User: The target is a carrier domain-containing protein from Streptomyces: MDTPQAAHDRDIAWRIGRQVRSLLAVPDALTDDELAWADLFDHGLTSKEALVLVAWLKDEFGVNVQPRVVWGDPYVAALTELVASGGNGR

The starting binder is a nanobody, numbered sequentially along its chain: QVQLQESGGGLVQPGGSLRLSCAASGDVSSIRGVGWYRQSPGKQRELVATILYFGFANHVYSVKGRFTISRENAKNAWYLQMNSLKPEDTGVYYCHARLRGRLESWGQGTQVTVSS

Backbone model:
């Protein structure tokens, strides 16, 4: 079993992945693990969806993420790290 | 920059096992995940398995149940345990790291040959 921090981050990743599935045309057959690895531009991330996602992250986790950050690092795993760190990403 | 060094390749008989290792150095805190890819002569490099920093792991269908990707948390090292090897698994295996900012790094590769 993983550390408590890793389990916490996996829960965040599942929640972000669910929101990503509602925003983008992600195939049902793509697993949560595969989605977390995927470059979201390959699944149709645009500036519109990035703005929606940023707003949702604020509402869901209380974390302020700039759209430019999503654009520069468009992965569920990257957003997970930002949320887990309280928005003080590097 | 991140540098990756693979080891553990070799010649093995069908049904045998090998464990590949990937050691990372440099800006290792930037690594979001690691993947193993392989390339047979005349073919495109193909994904084999991935693992993210929080433990999500995935394996392609052709290796499920035979290969396991894992991470050694304390050593910035990743492994691919390969069991029940088949001639079709022959190829050069590459370690690949995805980093912050859509950056990536590749190792030089290690040869795996499965032959009688």

Model: Every structure and effect described here comes from a computer model's assessment of the interface, not from measurement.

User: What does Gly33→Ile/Tyr53→Leu do to the starting nanobody, our first template?

Model: Gly33 in CDR1 grazes target Trp37, while Tyr53 in CDR2 lies against target Asp9 and Glu81, hydrogen bonding to the former and to the backbone of the latter. The mutant scores far below the template. The model cannot place it reliably, and neither mutation can be blamed separately.

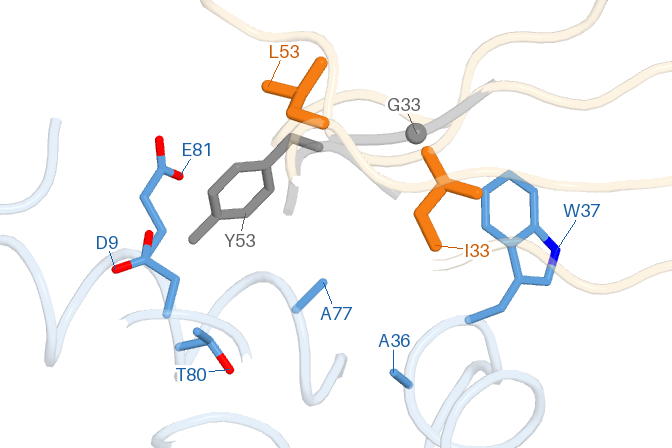
Tyr53→Leu and Gly33→Ile overlaid on the template's pose near target Asp9, Trp37 and Glu81, with old side chains gray, new ones orange and target residues blue. Only one of the repeated predictions is pictured each time, with dashes for its possible hydrogen bonds; the text counts only contacts that most of the models share.

User: What about Thr50→Leu/Leu52→Ser in CDR2?

Model: Both original residues rest on target Trp37, and Leu52 also meets target Ala36 and Ala77. The calculation strongly disfavors the pair, and no dependable binding arrangement emerges. A small polar serine may cover this nonpolar patch poorly, though the leucine could also contribute.

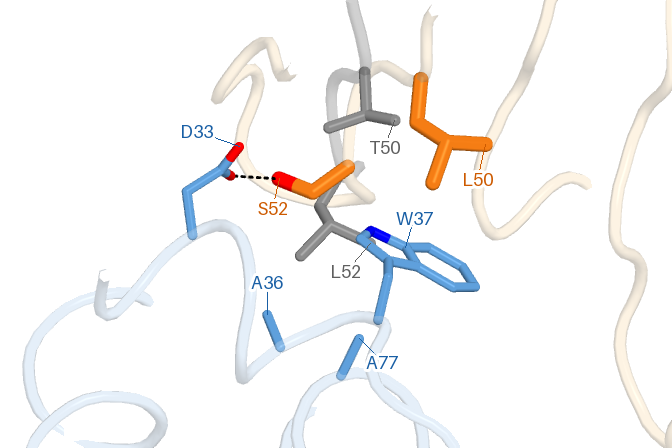
Leu52→Ser and Thr50→Leu beside target Ala36, Trp37 and Ala77.

User: How does Arg32→Trp/Gly101→Arg fare?

Model: Arg32 in CDR1 forms salt bridges with target Asp73 and Glu81 and touches Ala78. Gly101 in CDR3 hydrogen bonds through its backbone to target Asp73. This mutant is predicted to strengthen binding greatly and becomes the template. Trp32 settles against target Trp37, Tyr75, Ala77 and Ala78. Binder Arg101 keeps the backbone bond and Arg102 adds another to the same aspartate, while Phe56 loses target Ala13. Burying nonpolar surface plausibly outweighs the lost salt bridges, but the gain belongs to the two mutations together.

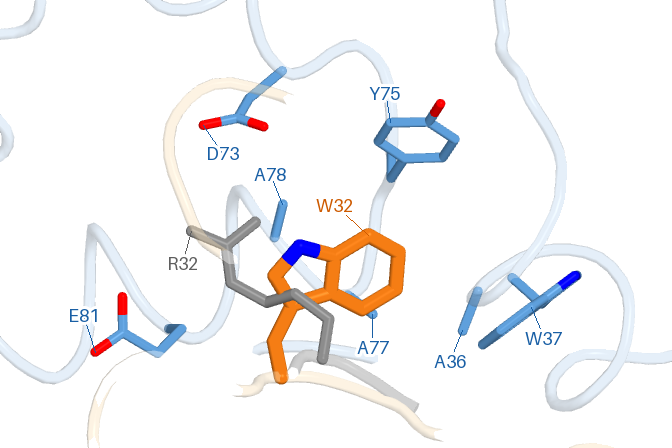
Arg32→Trp among target Trp37, Asp73, Tyr75, Ala77, Ala78 and Glu81.

User: And Arg101→Leu?

Model: Arg101 holds target Asp73 through its backbone. The mutant scores about level with the template, so arginine stays. Leucine makes the same hydrogen bond, suggesting that the main chain matters more here than a positive charge.

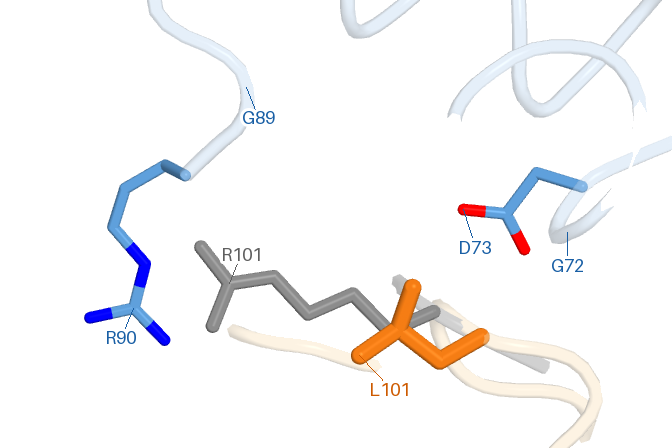
Arg101→Leu near target Gly72 and Asp73.

User: What happens with Arg98→His/Arg101→Tyr in CDR3?

Model: Arg98 lies against target Trp37 and Tyr75 and hydrogen bonds to the Trp37 backbone, while Arg101 has its backbone bond to target Asp73. The pair is predicted to weaken binding. Tyr101 preserves its bond, whereas His98 keeps both aromatic contacts but loses the hydrogen bond. Histidine's shorter reach is a likely cause, although it is not tested alone.

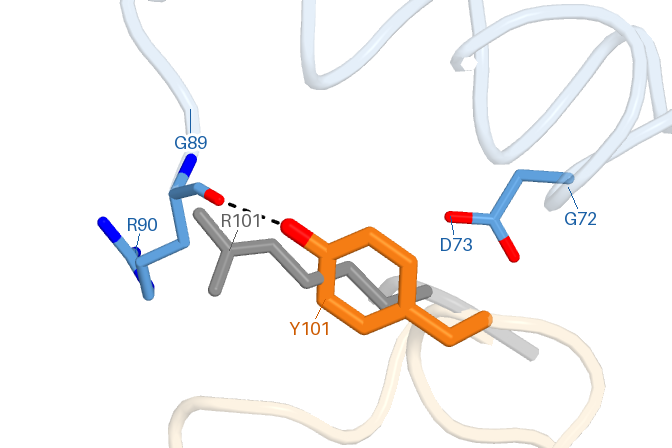
Arg101→Tyr near target Gly72 and Asp73.

User: What is the effect of Val34→Ile?

Model: Val34 in CDR1 only brushes target Trp37. Predicted binding is essentially unchanged, and the template keeps valine. Isoleucine makes the same marginal contact, so its extra carbon seems to add nothing to the interface.

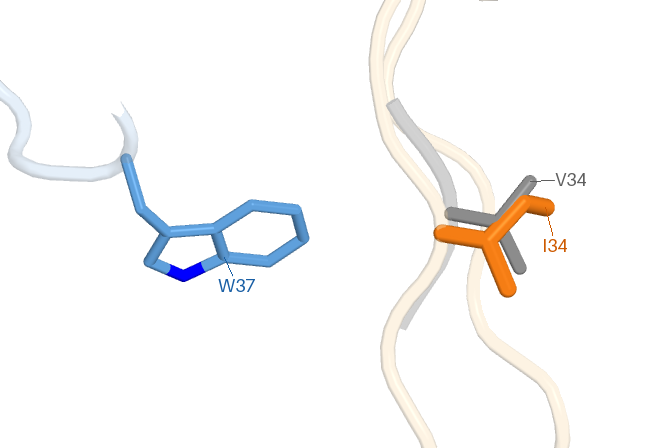
Val34→Ile with target Trp37.

User: And next door, Gly33→Val?

Model: Gly33 sits just within reach of target Trp37. Valine is heavily disfavored, and the model finds no reliable placement for the nanobody. There may be no room for a branched side chain, or the loop may need a backbone shape that glycine adopts more easily.

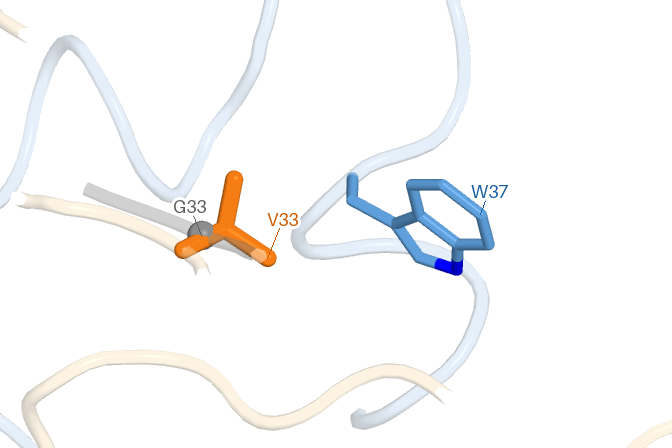
Gly33→Val with target Trp37.

User: How does Tyr53→Trp compare?

Model: Tyr53 contacts target Asp9 and Glu81, with a hydrogen bond to each. The mutant scores below the template. Trp53 still bonds to Asp9 and spreads onto target Ala77 and Thr80, but the bond to the Glu81 backbone disappears. Binder Leu52 also loses target Ala36, and binder Phe54 loses target Ala77, so the larger ring may disturb its neighbors.

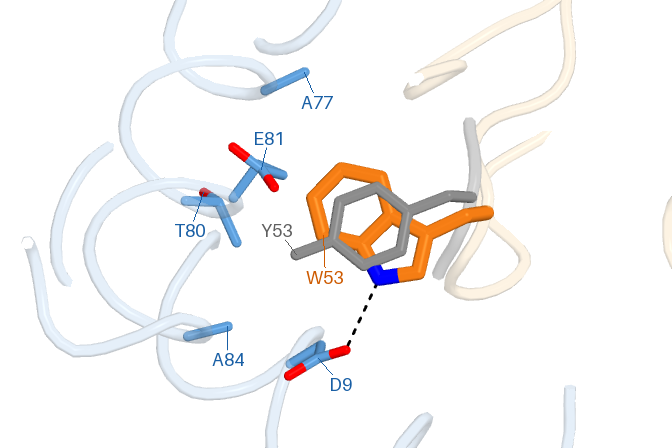
Tyr53→Trp among target Asp9, Ala77, Thr80 and Glu81.

User: What does Arg102→Asp do?

Model: Arg102 in CDR3 forms a salt bridge with target Asp39, rests on Phe41, Gly72 and Pro74, and bonds through its backbone to Asp73. The calculation disfavors the mutation. The nanobody shifts, leaving Asp102 in faint contact with target Glu81, and binder Trp32 trades target Trp37, Tyr75 and Ala77 for Asp9, Thr80 and Glu81. Reversing the charge opposite an aspartate probably removes an anchor that orients the binder.

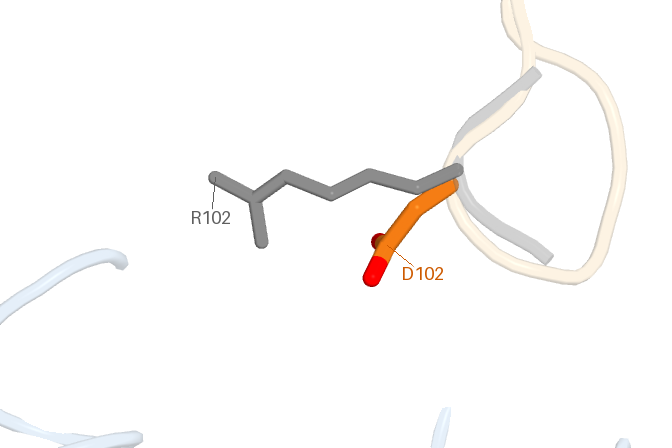
Arg102→Asp with the two binders superimposed.

User: What about Tyr53→Thr?

Model: Tyr53 spans target Asp9 and Glu81. Threonine is predicted to weaken binding sharply. It makes no consistent target contact, binder Leu52 loses target Ala36, and binder Arg100 loses its salt bridge to target Glu81. A hydroxyl on so short a side chain apparently cannot replace tyrosine's reach.

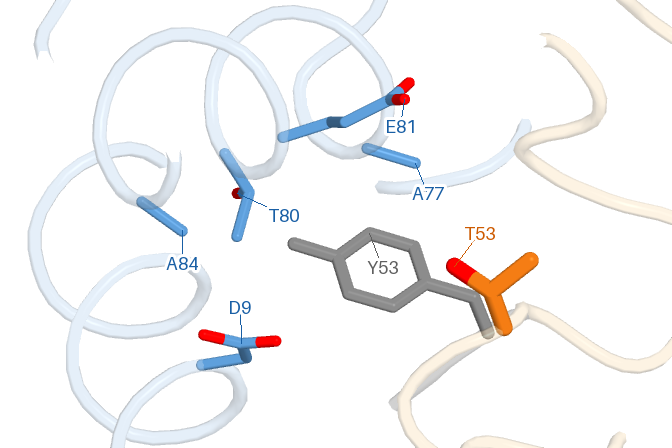
Tyr53→Thr near target Asp9 and Glu81.

User: How does Leu52→Ile come out?

Model: Leu52 covers target Ala36, Trp37 and Ala77. The mutant scores above the template and replaces it. Isoleucine touches the same residues, so the contacts do not explain the gain. Branching closer to the backbone may simply fit this patch better.

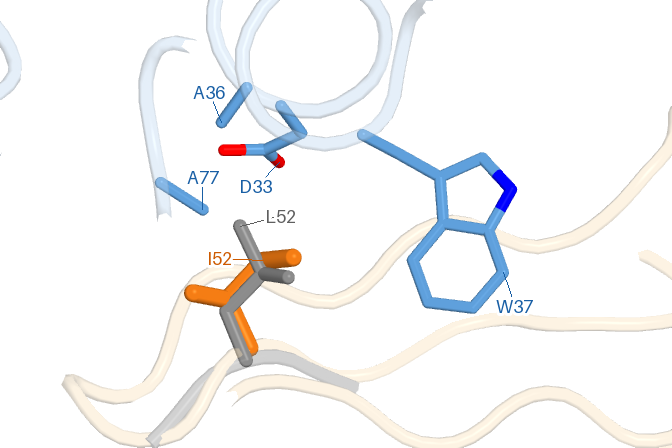
Leu52→Ile beside target Ala36, Trp37 and Ala77.

User: And Arg102→Tyr?

Model: Arg102 pairs with target Asp39 and lies along Phe41, Gly72 and Pro74. Tyrosine scores far below the template. The binder moves, Tyr102 lands on target Gly89, and binder Trp32 again leaves its aromatic partners for target Asp9, Thr80 and Glu81. Since neutral and acidic replacements both shift the pose, losing arginine's salt bridge and fit seems a better explanation than repulsion alone.

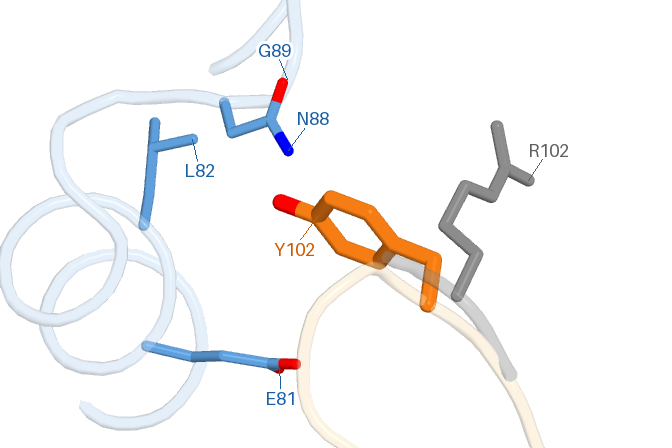
Arg102→Tyr with the binders superimposed, near target Glu81, Leu82, Asn88 and Gly89.

User: What happens with Phe56→Trp?

Model: Phe56 in CDR2 sits among target Arg10, Trp14, Asp32, Asp33 and Ala36. The calculation favors this mutant, which becomes the template. Trp56 keeps those partners and adds target Ala13, and binder Asn58 gains target Asp33. Binder Phe54 and Arg102 give up target Ala77 and Phe41, respectively. The broader ring probably fills the space between the target's helices more completely.

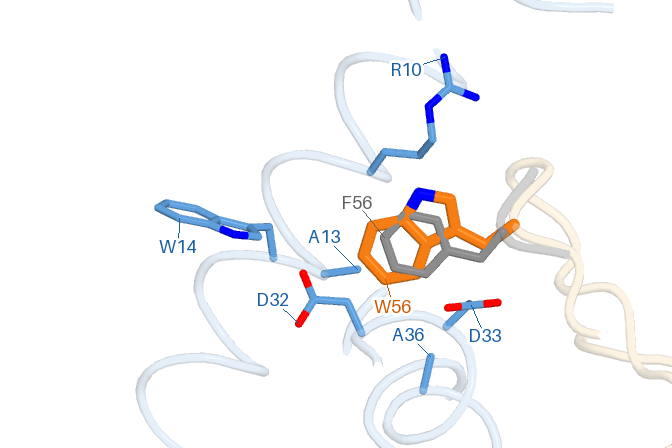
Phe56→Trp among target Arg10, Ala13, Trp14, Asp32, Asp33 and Ala36.

User: How does Tyr53→Val fare?

Model: Tyr53 still hydrogen bonds to target Asp9 and the Glu81 backbone. A large weakening of binding is predicted. Valine touches only Glu81 and makes neither bond, while binder Asn58 and Arg102 lose their packing against target Glu34 and Gly72. The position appears to need both length and a polar tip.

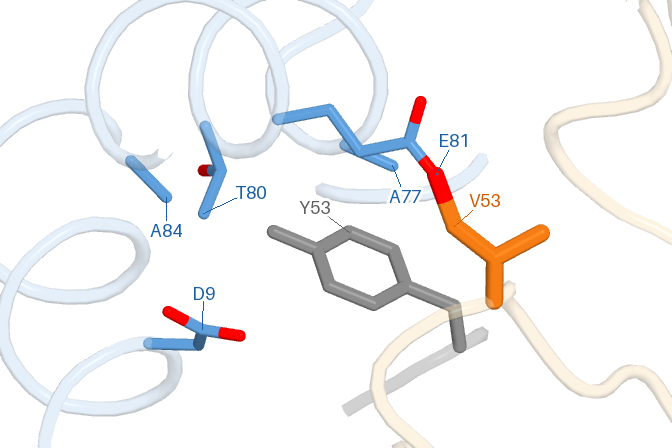
Tyr53→Val near target Asp9 and Glu81.

User: What does Gly33→Val do on the current template?

Model: Gly33 again makes only glancing contact with target Trp37. The mutant is strongly disfavored. This time valine is modelled against Trp37, but binder Asn58 and Arg102 no longer pack against target Glu34 and Gly72. Added bulk here may act as a wedge, so a new contact need not be a useful one.

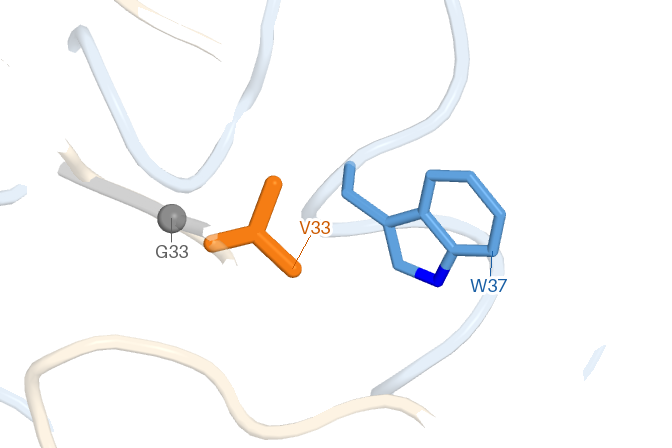
Gly33→Val beside target Trp37.

User: And Trp32→Arg/Trp56→Leu?

Model: Trp32 covers target Trp37, Tyr75, Ala77 and Ala78, and Trp56 reaches from target Arg10, Ala13 and Trp14 across to Asp32, Asp33 and Ala36. The pair scores far below the template. Arg32 meets only target Glu81, forming a salt bridge, and Leu56 retains just target Arg10 and Asp33. Binder Arg102 also loses a backbone bond to target Gly72. Reduced burial at both sites is the likely cost, though their shares cannot be separated.

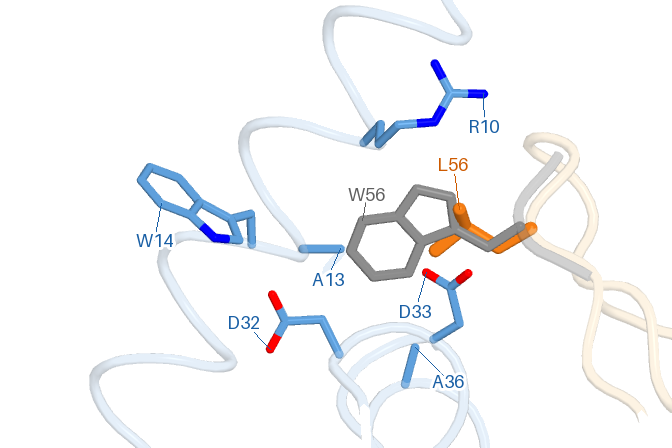
Trp56→Leu among target Arg10, Ala13, Trp14, Asp32, Asp33 and Ala36.

User: What about Thr50→Leu by itself?

Model: Thr50 rests against target Trp37. Leucine is predicted to weaken binding. It keeps that contact, while binder Asn58 gains a hydrogen bond to target Asp33 and binder Arg102 regains target Phe41. The contacts therefore do not account for the decline.

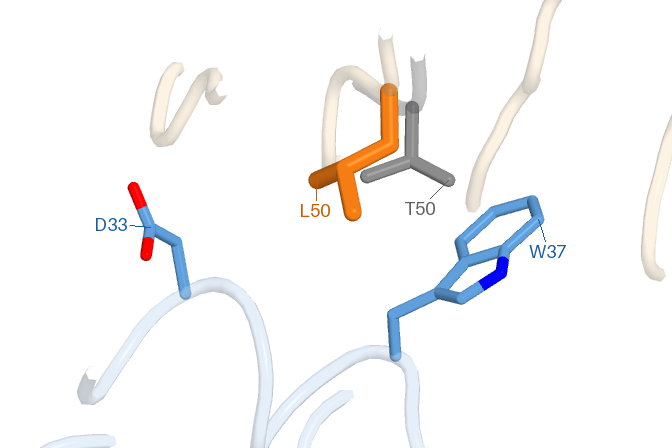
Thr50→Leu near target Asp33 and Trp37.

User: How does Trp32→Asn compare?

Model: Trp32 lies on target Trp37, Tyr75, Ala77 and Ala78. The calculation disfavors asparagine. It touches Ala77 and hydrogen bonds to target Glu81 and the Ala77 and Ala78 backbones, but leaves both aromatic rings, which binder His96 and Arg98 now contact. These polar bonds seem not to repay the lost tryptophan packing.

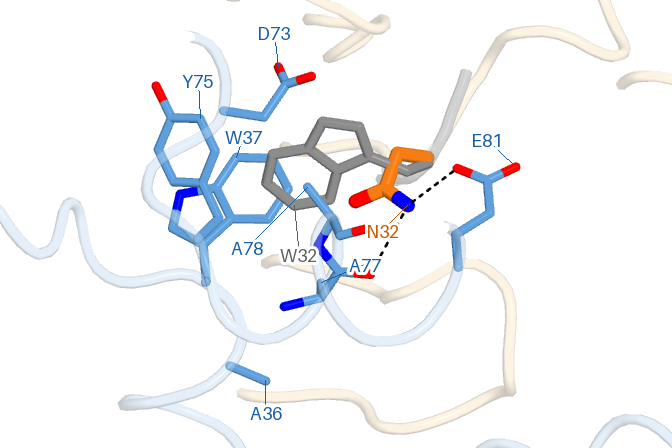
Trp32→Asn among target Trp37, Tyr75, Ala77, Ala78 and Glu81.

User: Which design is best overall?

Model: The template carrying Arg32→Trp/Leu52→Ile/Phe56→Trp/Gly101→Arg scores far above the starting nanobody and has a confidently predicted interface. Its sequence is: QVQLQESGGGLVQPGGSLRLSCAASGDVSSIWGVGWYRQSPGKQRELVATIIYFGWANHVYSVKGRFTISRENAKNAWYLQMNSLKPEDTGVYYCHARLRRRLESWGQGTQVTVSS

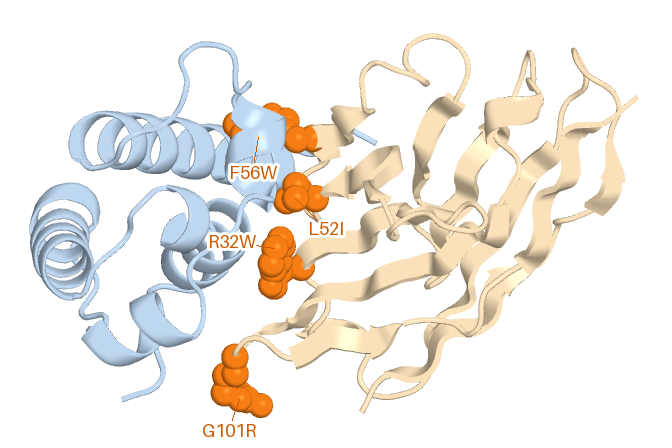
The whole final complex, with the target pale blue, the binder pale orange and side chains that differ from the start as orange spheres.

User: What does this target want from a binder?

Model: Although the site is rich in acidic residues, the predictions favor covering its nonpolar patches. That means tryptophan at binder position 32 against target Trp37 and Tyr75, isoleucine at 52 over target Ala36, Trp37 and Ala77, and tryptophan at 56 between target Trp14 and Ala36.

They also favor polar anchors with long reach: tyrosine at 53 linking target Asp9 and Glu81, arginine at 102 pairing with target Asp39, and probably arginine at 98 bonding to the backbone of target Trp37. Binder position 101 bonds through its main chain and accepts leucine as readily as arginine, while 34 tolerates isoleucine.

The calculation disfavors branched bulk at binder position 33, leucine at 50, either short side chains or tryptophan at 53, and giving up the arginine at 102. Added contacts or hydrogen bonds do not by themselves improve predicted binding, particularly when established packing is lost in exchange.